The target is the transcription factor zinc-finger domain-containing protein from Thermomonas.

Target sequence: MPNDATLPEALTCPKCQAQMRIQRYPENDAYRCEGCRGLWLPLMAHEQLEERAEQIDPEQYRGSSGPEPRTLMCPQCEFVPLIRMVDVEQPDLHFESCKECYGRYYDAGEFRQVSEDPSFLERLFGRD

Starting nanobody, numbered sequentially rather than by an antibody scheme: QVQLVESGGGSVQAGGSLRLSCAASGRTSSLKAMAWFRQAPGKERENVAVILWVSGATYYAESVKGRFTISRDNAKNTVYLQMNSLKPEDTAVYYCAADSRRFIVIGAEEEYDYWGQGTQVTVSS

Predicted starting complex, target first:
């Protein structure tokens, strides 16, 4: 079959419930929340858009200072909770992933920071 | 391919201490996280502790927090579990596990690709 990827123009943000608007790129699409500025990346987008992370996600990641986050629900799948994933190389960073559609939610700025190479200085200075 | 070998298990009276070791061999440069799990008779396997390889960040189950310490020795490719103030409820087979993925659900056993054979820890009252 020919390529027939039809993604919706908008989604409901899993964190703040505001509208997320689609942003289209040659490799895939992304959704930006108009409220919290969070980012939803559909299937494969995190790999395909990684080299555009600075363009797609220019925000400064400011961390979370509120109460423990509640379980977020997938914006594309009915009644599917997102699962928190930790970046083992930058353990203060995390994102939520859907096991059904494989989309990912990032807080504003987090996709760009996860996409950087945090081990460069460790390789440069070596280990014991 | 990575191989994990646990050691240090045994029997001890309540209140005692044991130190478990897990030696990793093979293509260990790809490892990103190592963990200890345990399985008591008739129970499901549960995470005890996790250490992230690069950062050294650690995570513990609530039932062992303050009593158990996970640590590593980079020169020996070895992870340790220091178990203090042991209780009969700590009796279990302890498993070492490791993973090479950058993004994981901390403590979820399906995230770990490599497993040791396990070592028995028995705590008598």
């Amino acid at each position: 079959m020919p390529n027939d990827a039809t993604l919706p123009e908008a989604l409901t943000c899993p964190k703040c419930q505001a509208q997320m608007r689609i942003q289209r790129y040659p490799e895939n699409d992304a959704y930006r929340c108009e409220g919290c500025r969070g980012l939803w990346l559909p299937l494969m987008a995190h790999e395909q858009l990684e080299e555009r992370a600075e363009q797609i996600d220019p925000e400064q990641y400011r961390g979370s200072s509120g109460p423990e986050p509640r379980t977020l629900m997938c914006p594309q799948c009915e009644f599917v909770p997102l699962i928190r994933m930790v970046d083992v190389e930058q353990p203060d960073l995390h994102f939520e992933s859907c096991k059904e559609c494989y989309g990912r939610y990032y807080d504003a700025g987090e996709f760009r920071q996860v996409s950087e190479d945090p081990s460069f200085l460790e390789r440069l200075f070596g280990r014991d | 391919q990575v191989q994990l070998v646990e050691s240090g298990g045994g029997s001890v009276q309540a209140g005692g201490s044991l130190r478990l070791s897990c030696a990793a061999s093979g293509r260990t440069s790809s490892l990103k996280a190592m963990a200890w799990f345990r399985q008591a008779p008739g129970k499901e396997r549960e995470n005890v502790a996790v250490i992230l390889w690069v950062s050294g960040a650690t995570y513990y189950a609530e039932s062992v927090k303050g009593r158990f310490t996970i640590s590593r020795d980079n020169a020996k490719n070895t992870v340790y579990l220091q178990m203090n103030s042991l209780k009969p409820e700590d009796t279990a087979v302890y498993y070492c596990a490791a993973d090479s993925r950058r993004f994981i659900v901390i403590g979820a056993e399906e995230e770990y690709d490599y497993w040791g054979q396990g070592t028995q820890v028995t705590v008598s009252s």

All structures and binding effects here are computed predictions, not measurements.

## Round 1: R102I

Think of R102I as a large downgrade to predicted binding. In the baseline, Arg102 in the binder's CDR3 forms a salt bridge with target Asp87, lies against Asp87 and Glu89, and hydrogen-bonds to the backbone of Val114. Its own backbone pairs with that of target Val88. With isoleucine, the nanobody has no reliable placement, probably because a short hydrocarbon supplies neither the charge nor the side-chain hydrogen bond. The starting design remains the baseline.

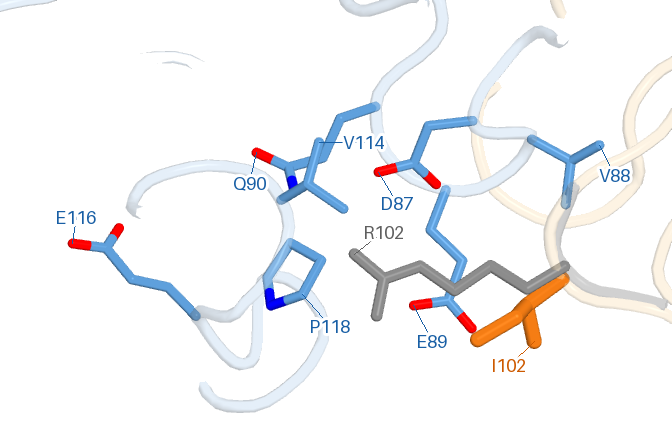
R102I overlaid on the earlier pose, with the old side chain gray, the new one orange and target residues, including Asp87, Glu89 and Val114, blue. In every panel, a dashed line is a polar contact in that particular model; the text follows the consensus of the predictions, so the two can differ.

## Round 2: V54R+S55A+I106P

With V54R+S55A+I106P, the result is predicted to be a tighter binder than the baseline. In CDR2, Val54 has no lasting contact, whereas Arg54 forms a salt bridge with target Glu89. Ala55 rests on target Pro91 as serine did, and Pro106 in CDR3 keeps isoleucine's contact with target Val86. Adding positive charge beside an acidic loop is a plausible explanation, though no mutation is tested separately. All three carry forward.

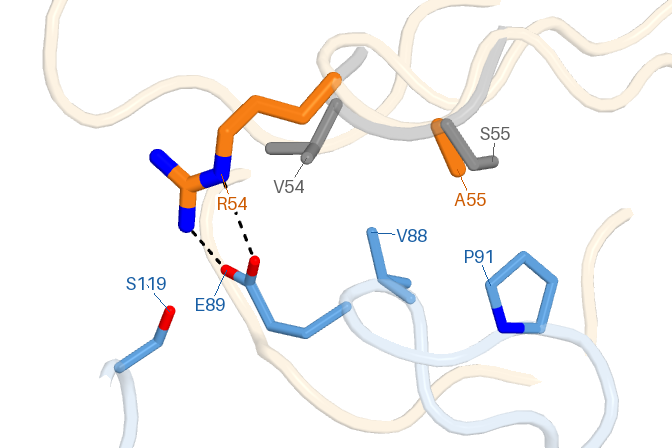
S55A and V54R near target Val88, Glu89 and Pro91, with the old binder overlaid on the new pose.

## Round 3: Y59Q+R102T+P106T

The Y59Q+R102T+P106T variant may well bind far less tightly than the baseline, according to the prediction. Beforehand, Tyr59 in CDR2 grazes target Val86 and Pro91, Pro106 sits against Val86, and Arg102 holds Asp87. Afterward, no convincing complex emerges. Round 1 makes the loss of arginine the main suspect, but the other mutations could contribute. None is kept.

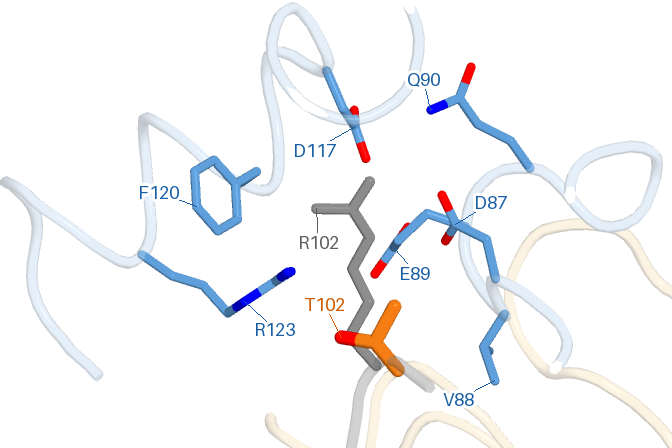
R102T overlaid on the earlier pose, near target Asp87, Val88 and Glu89.

## Round 4: Y59H+F103L

Introduce Y59H+F103L and what you get is a steep decline in predicted binding. Binder Tyr59 is peripheral, while Phe103 in CDR3 nestles against target Asp87, Phe95 and Val114. Leucine may be too small, or the wrong shape, to replace that ring. However, the variant's placement is uncertain and the two effects can't be separated. The baseline stands.

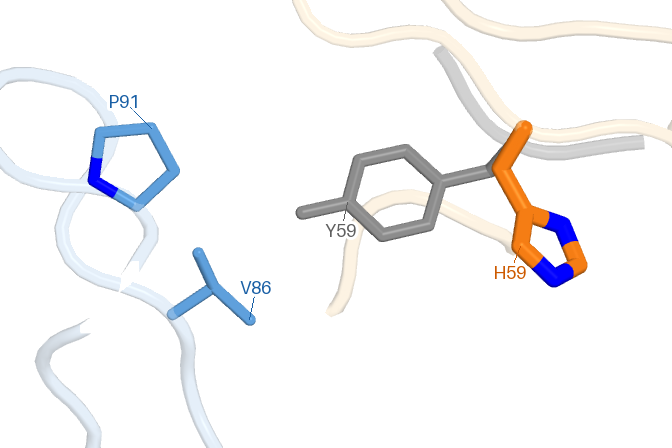
Y59H overlaid on the earlier pose, beside target Val86 and Pro91.

## Round 5: L52F

Think of L52F as an upgrade to predicted binding. Leu52 in CDR2 touches target Val88 and Pro91, and phenylalanine keeps both contacts while also reaching Val86. The broader ring appears to cover more of this hydrophobic patch, and as the only mutation it can take the credit. Phe52 joins the baseline.

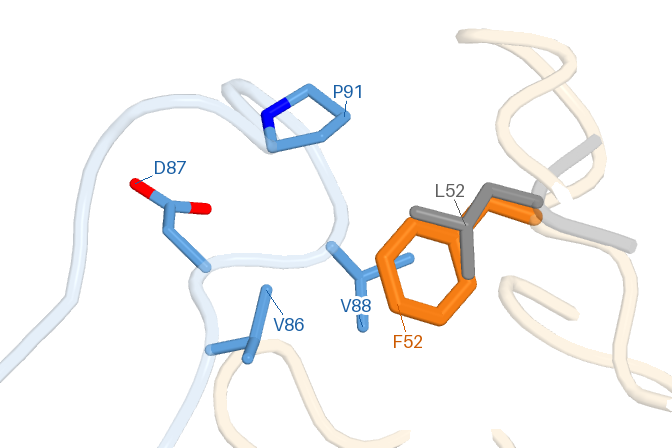
L52F with target Val86, Asp87, Val88 and Pro91.

## Round 6: S30I+V105T

The pair under evaluation is S30I+V105T, and the result is predicted to bind about as tightly as the baseline. Position 30 in CDR1 makes no consistent contact with either side chain. In CDR3, Val105 only brushes the target strand at Ile83, Arg84 and Met85, while the similarly shaped threonine hydrogen-bonds to the Arg84 backbone. That bond brings the pair no net gain, and the contacts don't say why. The baseline is unchanged.

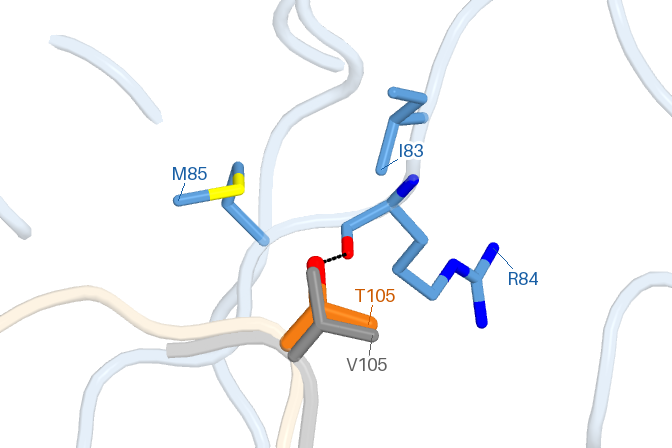
V105T beside target Ile83, Arg84 and Met85.

## Round 7: R102A

Taken alone, R102A is expected to bind far less tightly than the baseline. Binder Arg102 by now touches target Pro118 as well as its original partners, and the alanine variant finds no dependable binding position. Alanine could in principle keep the backbone pairing with target Val88, so the loss points to arginine's long, charged side chain. Arg102 stays.

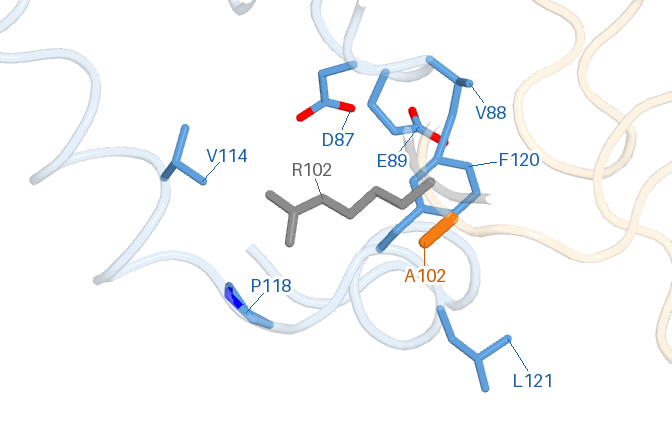
R102A among target residues including Asp87, Glu89, Val114 and Pro118.

## Round 8: V105T+E111S

Introduce V105T+E111S and you get an improvement in predicted binding. Thr105 again trades valine's glancing contacts for a hydrogen bond to the backbone of target Arg84. Glu111, also in CDR3, skims target Met85, while Ser111 has no regular partner.

The contrast with round 6 suggests that E111S matters, alone or together with Thr105. Removing negative charge might help against an acidic site, but no contact demonstrates this. Both mutations enter the baseline.

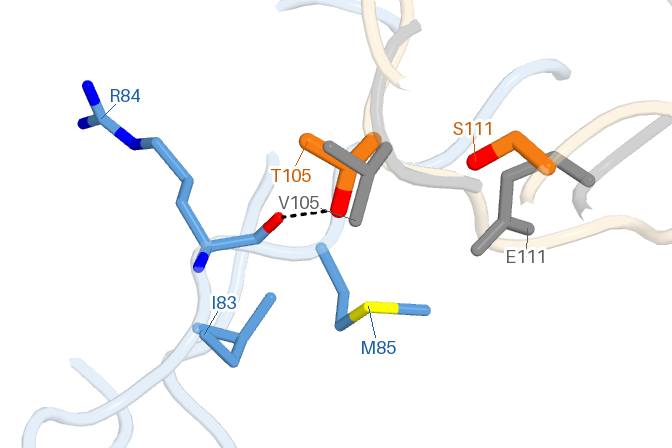
V105T and E111S with target Ile83, Arg84 and Met85.

## Round 9: R102N+I104K

Think of R102N+I104K as a major downgrade to modelled binding. In the baseline, Ile104 in CDR3 pairs backbone to backbone with target Val86 and leans on Val88. Lysine brings a charge to that nonpolar contact, and Asn102 cannot reproduce the salt bridge to target Asp87. Either could explain why the variant has no trustworthy pose. Both are dropped.

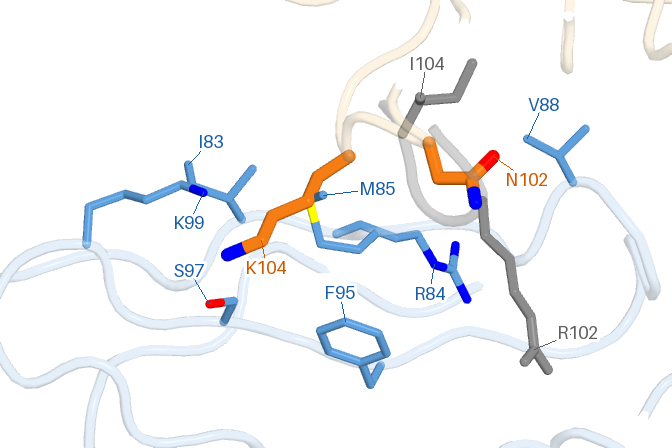
R102N and I104K overlaid on the earlier pose, with target residues including Met85, Val88 and Phe95.

## Round 10: F103G

With F103G, the result is predicted to be a much looser binder than the baseline. Binder Phe103 at this point fits against target Met85, Asp87, Phe95 and Val114. Glycine removes the whole side chain and makes the backbone more flexible, and the complex is no longer well defined. The ring likely serves as a hydrophobic anchor, and it stays.

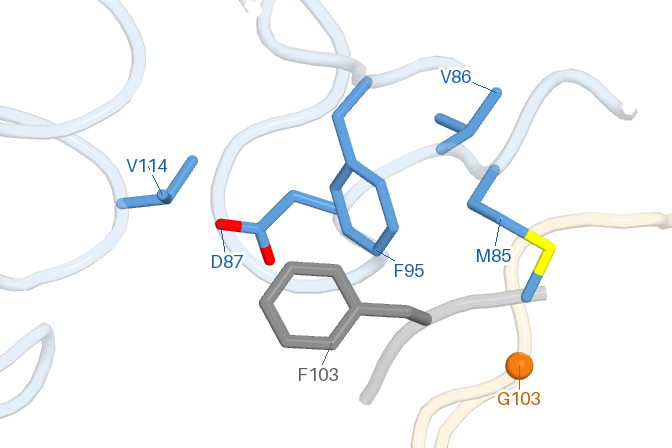
F103G overlaid on the earlier pose, near target Met85, Asp87, Phe95 and Val114.

## Round 11: R102G+F103N

The R102G+F103N variant is expected to bind much less tightly than the baseline. It gives up both the arginine that pairs with target Asp87 and the ring that meets target Phe95 and Val114. No credible binding mode remains, consistent with the single mutations at each position. The baseline holds.

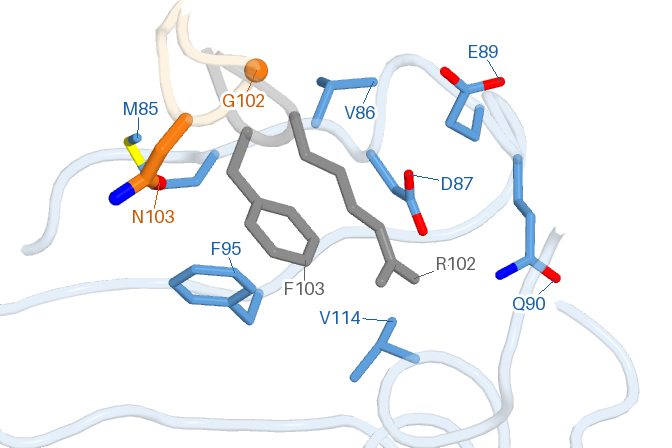
R102G and F103N overlaid on the earlier pose, near target Asp87, Glu89, Phe95 and Val114.

## Round 12: F52I+R54K+T105Y

Introduce F52I+R54K+T105Y and predicted binding falls sharply. In the baseline, Phe52 covers the hydrophobic patch, Arg54 bridges to both Glu89 and Glu122 of the target, and Thr105 bonds to target Arg84. Isoleucine may cover less, lysine may span two acids less well, and tyrosine may crowd the strand. Without a reliable pose, these remain guesses. All three are discarded.

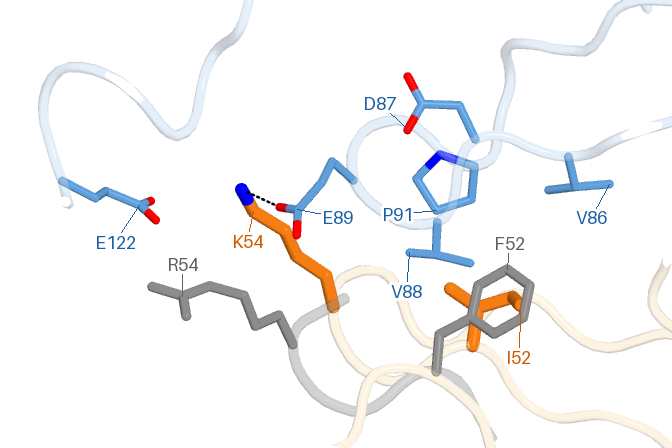
F52I and R54K with target residues including Val86, Glu89, Pro91 and Glu122.

## Round 13: F52Y+F103G

Think of F52Y+F103G as a severe downgrade to predicted binding. The binder loses its ring against target Phe95 and Val114, adds a hydroxyl to the ring by target Val88 and Pro91, and cannot be placed with confidence. F103G is already very damaging alone, so this says little about tyrosine at 52. Neither is kept.

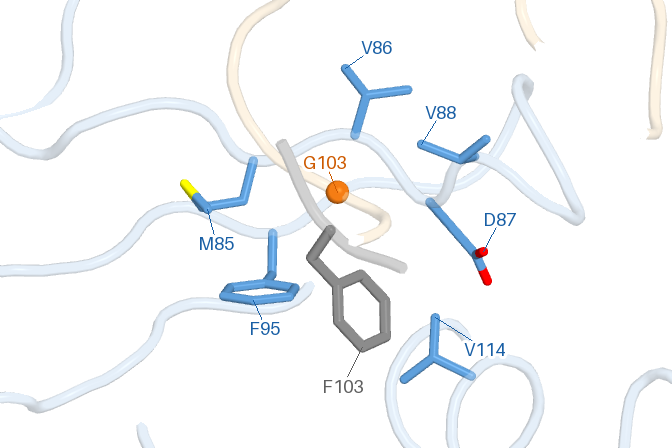
F103G overlaid on the earlier pose, with target residues including Met85, Val88, Phe95 and Val114.

## Round 14: F52P

Here the mutation is F52P, and the result is modelled as a far looser binder than the baseline. The ring spanning target Val86, Val88 and Pro91 is gone, and no clear docking arrangement remains. Proline has little reach and lacks a backbone NH, so it may both uncover the patch and distort CDR2. Phe52 stays.

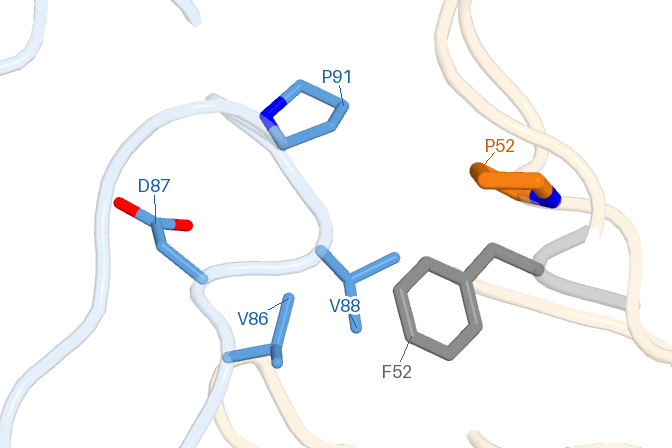
F52P beside target Val86, Asp87, Val88 and Pro91.

## Round 15: F52M+Y59F+P106L

Going by the prediction, F52M+Y59F+P106L may well bind less tightly than the baseline. Met52 keeps target Val88 and Pro91 but loses Val86, Phe59 gives up tyrosine's faint contacts, and Leu106 meets Val86 as proline did. Elsewhere, binder Ala33 gains contact with target Val88, and binder Thr105 with target Ile83, apparently without compensating. Reduced coverage at 52 would fit round 5, although it isn't isolated here. The baseline stands.

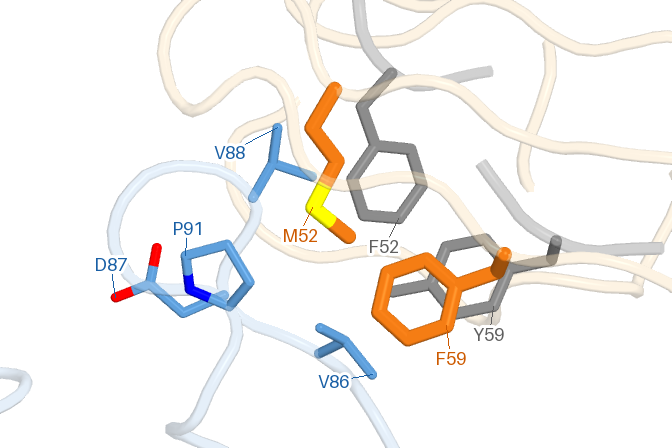
F52M and Y59F with target Val86, Asp87, Val88 and Pro91.

## Round 16: F52E

Introduce F52E and what you get is a large decline in predicted binding. Glu52 still touches target Val88 and Pro91 but misses Val86, and binder Phe103 loses its contact with target Met85. A carboxylate is probably costly to press against nonpolar residues, particularly on a target loop that carries Asp87 and Glu89. The mutation is dropped.

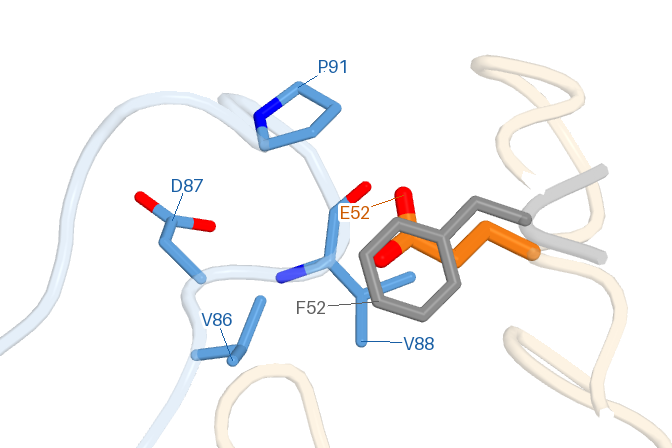
F52E beside target Val86, Asp87, Val88 and Pro91.

## The final design and what the target wants

The best design comes from round 8 and carries L52F+V54R+S55A+V105T+I106P+E111S. It is predicted to bind far better than the start, with moderate confidence in the modelled interface.

Final sequence: QVQLVESGGGSVQAGGSLRLSCAASGRTSSLKAMAWFRQAPGKERENVAVIFWRAGATYYAESVKGRFTISRDNAKNTVYLQMNSLKPEDTAVYYCAADSRRFITPGAEESYDYWGQGTQVTVSS

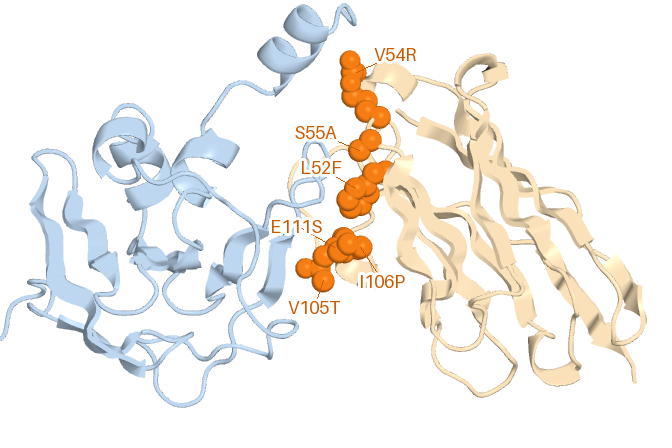
The whole final complex, with the target pale blue, the binder pale orange and side chains that differ from the start as orange spheres.

The predictions favor a CDR3 anchored by Arg102, paired with target Asp87, and by Phe103, set against target Met85, Phe95 and Val114. Backbone hydrogen bonds from binder positions 102 and 104 align the loop with target Val88 and Val86, and Ile104 adds nonpolar contact. In CDR2, they favor phenylalanine at 52, broad enough to span target Val86, Val88 and Pro91.

Around that core, the modelled interface pairs positive side chains with the target's acids: Lys32 with Glu89, and Arg54 with Glu89 and Glu122. Binder Arg54, Ala55, Thr105, Pro106 and Ser111 all arrive in favorable combinations, so their individual value is less certain. The predictions argue most strongly against replacing Arg102 or Phe103, and against putting proline or a negative charge at 52.